Client: An arginine stands out from a beta strand at this site on the C2 domain of human C2 calcium-dependent domain-containing protein 4C. What suits the surface around it?

Target: PRGSVRLLAEYEAGQARLRVHLLAAEGLYDRLCDARSINCCVGLCLVPGKLQKQRSTIVKNSRRPVFNEDFFFDGLGPASVRKLALRIKVVNKGSSLKRDTLLGEKELPLTSLLPFL

Starting nanobody: DVQLVESGGGLVQPGGSLRLSCAASGFTISDAFMGWFRQAPGKEREFIGAIFASFGKTYYAVSEKGRFTISRDNSKNTLYLQMNSLRPEDTAVYYCAADTESSFVISVNKLAYWGQGTLVTVSS

A model of the two together, with the target as the first chain:
Amino acid sequence: PRGSVRLLAEYEAGQARLRVHLLAAEGLYDRLCDARSINCCVGLCLVPGKLQKQRSTIVKNSRRPVFNEDFFFDGLGPASVRKLALRIKVVNKGSSLKRDTLLGEKELPLTSLLPFL
Amino acid sequence: DVQLVESGGGLVQPGGSLRLSCAASGFTISDAFMGWFRQAPGKEREFIGAIFASFGKTYYAVSEKGRFTISRDNSKNTLYLQMNSLRPEDTAVYYCAADTESSFVISVNKLAYWGQGTLVTVSS
Repeated sequence: PRGSVRLLAEYEAGQARLRVHLLAAEGLYDRLCDARSINCCVGLCLVPGKLQKQRSTIVKNSRRPVFNEDFFFDGLGPASVRKLALRIKVVNKGSSLKRDTLLGEKELPLTSLLPFL
Repeated sequence: DVQLVESGGGLVQPGGSLRLSCAASGFTISDAFMGWFRQAPGKEREFIGAIFASFGKTYYAVSEKGRFTISRDNSKNTLYLQMNSLRPEDTAVYYCAADTESSFVISVNKLAYWGQGTLVTVSS
């Protein structure tokens, strides 16, 4: 079964920036996997162009990592918000001798993430 | 049909406490991501905190640090919000919300199901 990432996105018009608060992930690791092999990291960027790439801390030893981290994407006017998407990429970080393992990746238009409810 | 019904709101004096309930039907709450929100008059809806499906791990918005506690009773399929040390600025309609979908990314601002809300008024 596919897992998920939970986040909160907010456009701060006065600061011309997007705030993304990364809460947690779950279901990305098999329930039988050795938790000691877990090094979960979330990468974020704006697309197109892979702008302002940022990464979370690495959360180890948990099949349900909790991040509670803020990410800010600056210099975004309202027109940019309508044209851009957020790419969310979750990996299990490897060692110097092993590559990262992709756990999931999604691009979501910023308009689909932001509330006007 | 998924349904969320909040209850427990009412009038309370500053410094008082209330416990809100969110009775869920049409899904098992231990399988869902659920959260509490509020909307004060004339303001945008505000995220309070959430409880995750697995382990029941909770997360709270920074502004609510230490005063509010989210919990659930799986046997009653009910989510709770315990609110302590209430202030007049906590006056709002309080909503619970849930997402039962298997989407890779879930924005808490766009949860799929919402209750109709329960009014909490904090005044002397």

Consultant: The structures here are models, so every effect on binding is predicted rather than measured. Numbering runs sequentially along each chain, not by an antibody scheme.

Client: What do the binder mutations S103P and I106Q do?

Consultant: In CDR3, Ser103 grazes target Gly3 and Ser4, while Ile106 lies against target Arg6 and pairs its backbone with Val5 and Leu7. Predicted affinity rises, making this the running best. Gln106 keeps those contacts, Pro103 also brushes target Arg2, and binder Ser102 gains a hydrogen bond to Arg6. Proline may steady the loop, though neither mutation is isolated.

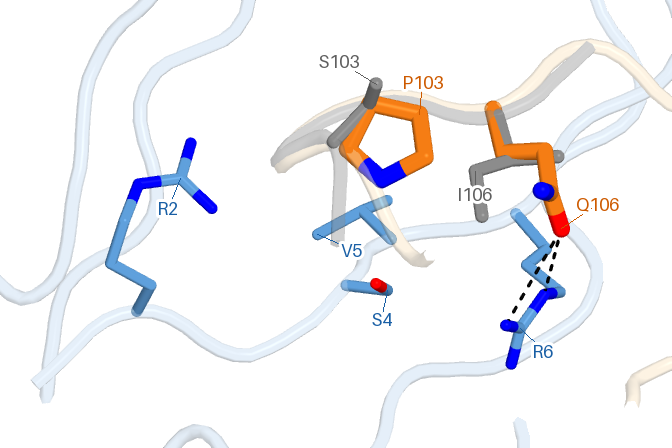
S103P and I106Q beside target Arg2, Ser4, Val5 and Arg6, with old side chains gray, new ones orange and target residues blue. In every panel, a dashed line is a polar contact in that particular model; the text goes by what most predictions agree on, which may be fewer bonds.

Client: And S54F, F55I and F104I?

Consultant: In CDR2, Ser54 hydrogen-bonds to target Glu26 and Arg64, and Phe55 rests on Arg64. Binder Phe104 nestles among target Val5, Val90 and Gly104 through Lys106. This variant is predicted to bind more weakly. The pose changes: Phe54 has no stable contact, Ile55 meets target Leu23, and Ile104 moves to target Ser4. Losing the ring at 104 may remove an anchor.

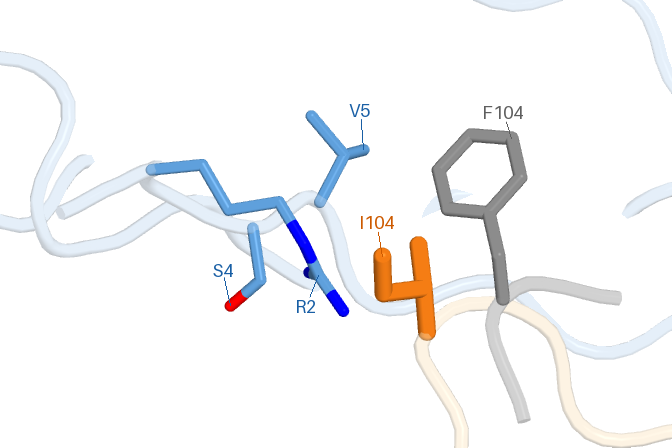
F104I near target Arg2, Ser4 and Val5, with the old binder overlaid on the new pose.

Client: What about F33M, V105F and K110F?

Consultant: Phe33 in CDR1 touches target Arg6, Val105 sits among target Leu7, Ile88, Lys106 and Leu108, and Lys110 contacts target Leu113 and Leu114. Predicted affinity falls sharply. No reliable pose emerges, so crowding at 105 is only a guess.

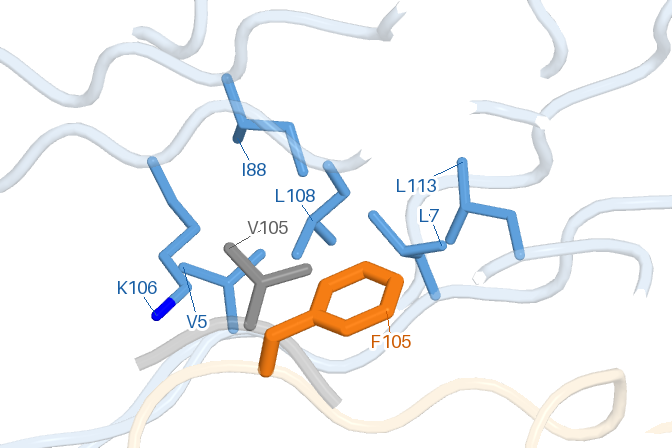
V105F amid target Leu7, Ile88, Lys106 and Leu108.

Client: How do F104Y and N109I fare?

Consultant: Phe104 occupies the patch around target Val90; Asn109 touches target Leu8 and Pro115 and hydrogen-bonds to Ala9's backbone. The pair is predicted to impair binding severely. The binder cannot be placed confidently; perhaps the added hydroxyl is awkward to bury.

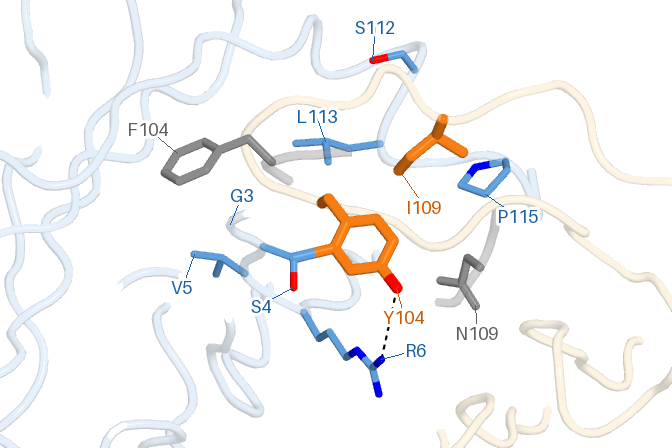
F104Y and N109I with target Val5, Arg6, Leu113 and Pro115.

Client: And A53D with S102G?

Consultant: Ala53 skims target Glu26, and Ser102 hydrogen-bonds to target Arg6. The variant is predicted to bind far more weakly. Gly102 loses that bond, while Asp53 grazes target Glu26 and Arg64. A looser loop and neighboring negative charges could both contribute.

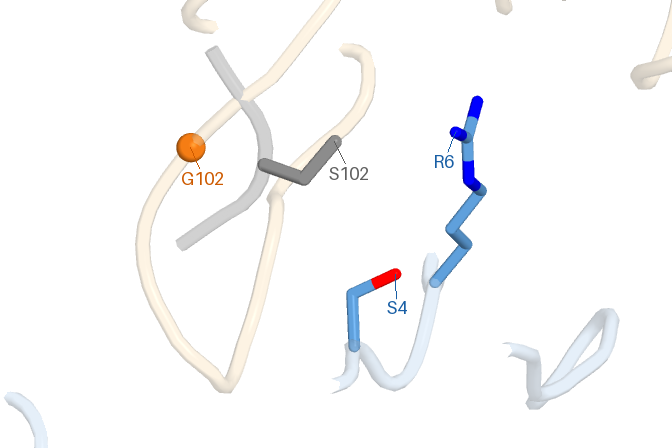
S102G beside target Ser4 and Arg6.

Client: What happens with S54D, F55L and S107T?

Consultant: Ser54 bonds to target Glu26 and Arg64, Phe55 leans on Arg64, and Ser107 hydrogen-bonds to target Leu113's backbone. Predicted affinity falls. Asp54 forms a salt bridge with Arg64, but repulsion from Glu26 may offset it. Leu55 disengages, Thr107 touches target Leu7 and Leu113 without the bond, and binder Ser102 and Lys110 lose hydrogen bonds too.

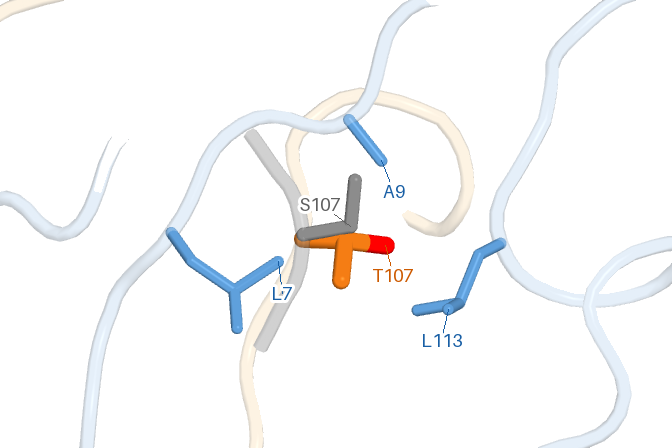
S107T near target Leu7, Ala9 and Leu113.

Client: What about D99E and S102D?

Consultant: Asp99 has no lasting target contact, while Ser102 bonds to target Arg6. This variant is predicted to bind more tightly and becomes the running best. Asp102 forms a salt bridge with Arg6, which Glu99 only brushes. Charge pairing is the likely gain, although the mutations arrive together.

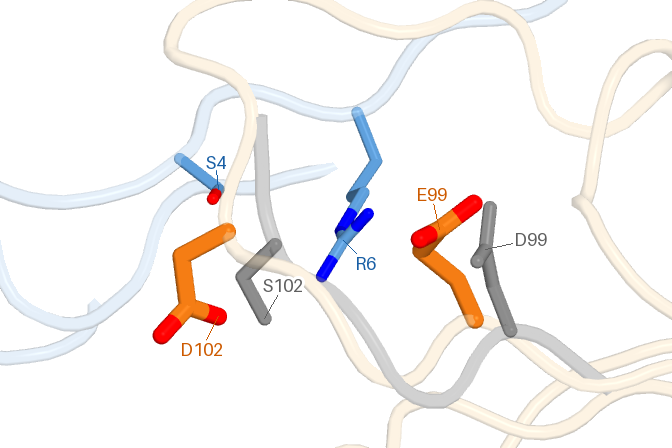
D99E and S102D beside target Ser4 and Arg6.

Client: And F52S with N109R?

Consultant: Phe52 covers target Ala24 and Glu26, and Asn109 now touches target Pro115. Together they are predicted to impair binding. Ser52 hydrogen-bonds to Glu26 and Arg109 pairs with target Glu10, but binder Tyr59 loses its bonds to target His21 and Asn68. The new polar contacts may not repay those bonds and the missing ring.

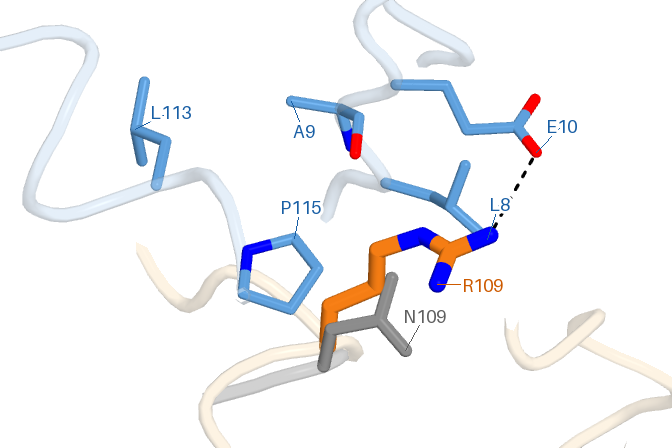
N109R near target Leu8, Glu10 and Pro115.

Client: What do A53W and S107V do?

Consultant: Ala53 hardly reaches target Glu26; Ser107 bonds to target Leu113's backbone. Predicted affinity falls. Trp53 lies against Glu26, and Val107 trades Leu113 for target Leu7. These contacts leave the decline unexplained.

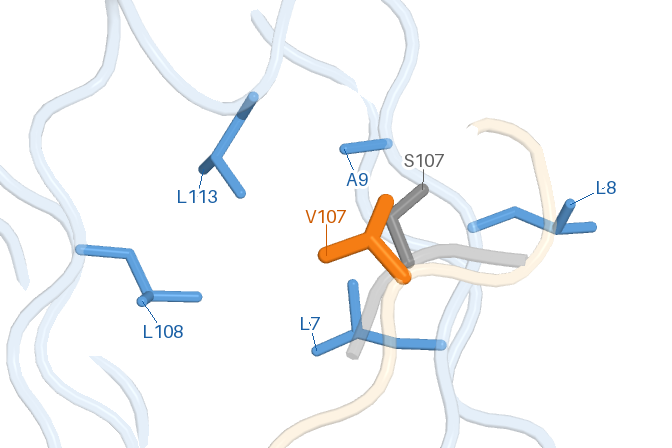
S107V among target Leu7, Leu108 and Leu113.

Client: How about K57N, F104P and S107V?

Consultant: Lys57 grazes target Val66, Phe104 contacts target Leu28, Val90 and Gly104 through Lys106, and Ser107 bonds to target Leu113. Here predicted affinity falls steeply. Asn57 still grazes Val66 and Val107 touches target Leu7 and Leu113, but Pro104 retains only a backbone bond to target Val5. The vacated patch probably matters most.

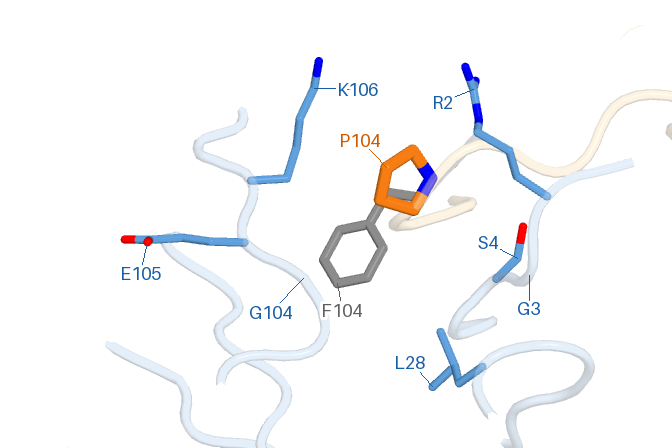
F104P with target Leu28, Gly104, Glu105 and Lys106.

Client: And A53W with N109R?

Consultant: Ala53 lightly touches target Glu26, and Asn109 rests on target Pro115. The variant is predicted to bind more weakly. Trp53 hydrogen-bonds to Glu26, while Arg109 bonds to target Ala9 and pairs with Glu10. The added contacts do not account for the result.

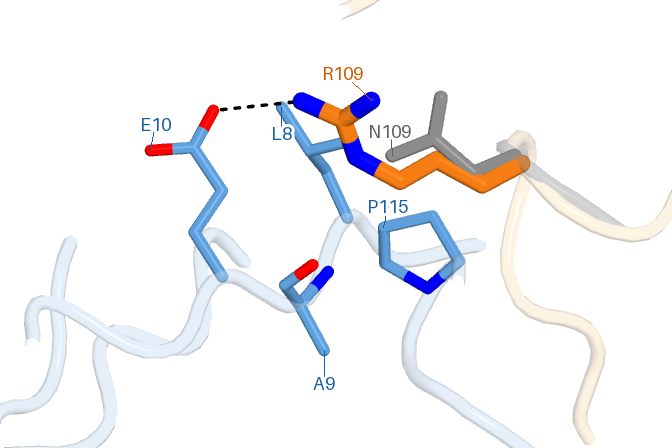
N109R beside target Leu8, Ala9, Glu10 and Pro115.

Client: What follows from Y59H and S107M?

Consultant: Tyr59 in CDR2 hydrogen-bonds to target His21 and Asn68 and lies on Leu23; Ser107 bonds to target Leu113. These mutations are predicted to impair binding greatly. His59 lacks both of tyrosine's bonds, Met107 spreads across target Leu7, Leu8, Ala9 and Leu113, and binder Gln106 loses a bond to target Arg6. Methionine may be too long beside the paired strands.

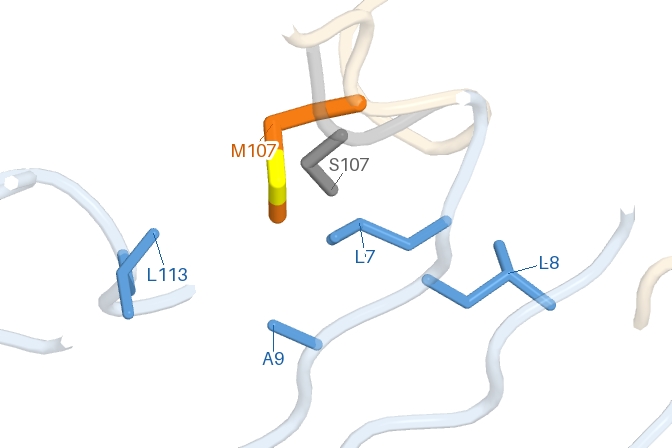
S107M against target Leu7, Leu8, Ala9 and Leu113.

Client: And S54N, Y59Q and V105Y?

Consultant: Ser54 now just brushes target Arg64, Tyr59 bonds to target His21 and Asn68, and Val105 fits among target Leu7, Ile88 and Leu108. This variant is predicted to bind much more weakly. The pose shifts: Asn54 disengages, Gln59 bonds to target Arg19 and His21, and Tyr105 loses Ile88. As with V105F, an aromatic ring may be too bulky.

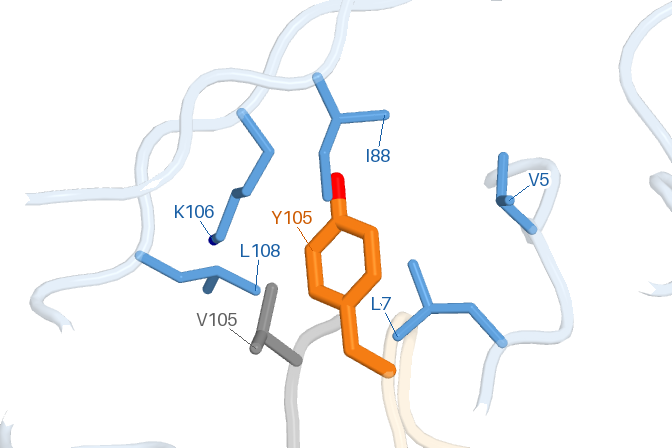
V105Y near target Leu7, Ile88 and Leu108, with the old binder overlaid on the new pose.

Client: What about A53W, F55G and S107V?

Consultant: Ala53 skims target Glu26, Phe55 rests on target Arg64, and Ser107 bonds to target Leu113. The combination is predicted to improve binding and becomes the running best. Trp53 contacts target Arg2 and hydrogen-bonds to Glu26, and Val107 touches target Leu7 and Leu113. Gly55 only grazes Arg64, while binder Phe52 gains contact with target Arg64 and Val66. Since A53W and S107V without F55G lower predicted affinity, glycine makes the difference in this setting, perhaps by letting CDR2 settle around the tryptophan.

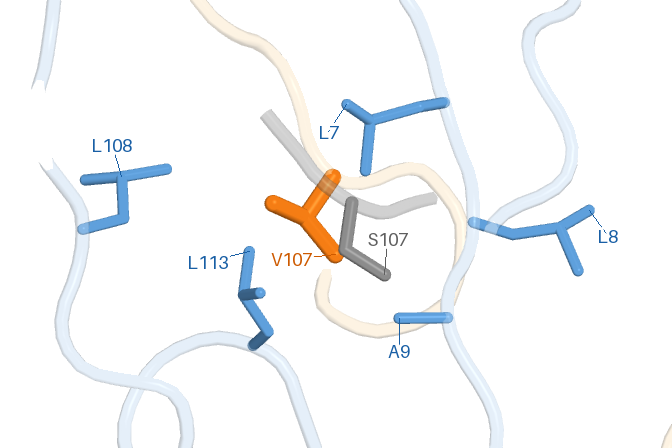
S107V beside target Leu7, Ala9 and Leu113.

Client: And S30G with N109R?

Consultant: Ser30 in CDR1 makes no stable target contact; Asn109 touches target Leu8 and bonds to Ala9's backbone. Predicted affinity falls. Gly30 stays unengaged, and Arg109 exchanges that bond for a salt bridge with target Glu10. Every variant containing N109R loses predicted affinity, suggesting arginine fits poorly, though it never appears alone.

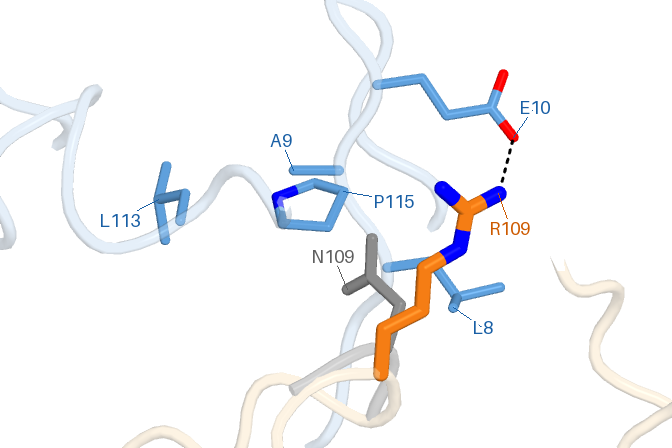
N109R near target Leu8, Ala9 and Glu10.

Client: Which design comes out best overall?

Consultant: The one carrying A53W, F55G, D99E, S102D, S103P, I106Q and S107V. Its interface is confidently modeled, and it is predicted to bind far more tightly than the start.

Final nanobody: DVQLVESGGGLVQPGGSLRLSCAASGFTISDAFMGWFRQAPGKEREFIGAIFWSGGKTYYAVSEKGRFTISRDNSKNTLYLQMNSLRPEDTAVYYCAAETEDPFVQVVNKLAYWGQGTLVTVSS

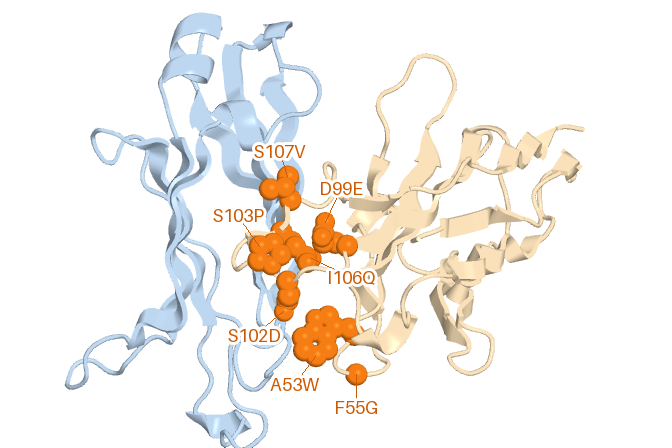
The final complex, with the target pale blue, the binder pale orange and side chains that differ from the start as orange spheres.

Client: So what does this target want from a binder?

Consultant: The predictions favor a CDR3 that pairs with target Val5 and Leu7 through the backbone of binder positions 104, 106 and 108. Along it, they favor phenylalanine at 104 against target Leu28 and Val90, compact valine at 105 against target Ile88, a small residue at 107 and asparagine at 109. Aspartate at 102 complements target Arg2 and Arg6. In CDR2, they favor keeping Phe52, Ser54 and Tyr59, with Trp53 against target Glu26 when Gly55 accompanies it.

They disfavor replacing binder Phe104, aromatics at 105, methionine at 107, arginine at 109 and acids beside target Glu26. Because the mutations come in groups, most of these preferences remain inferences.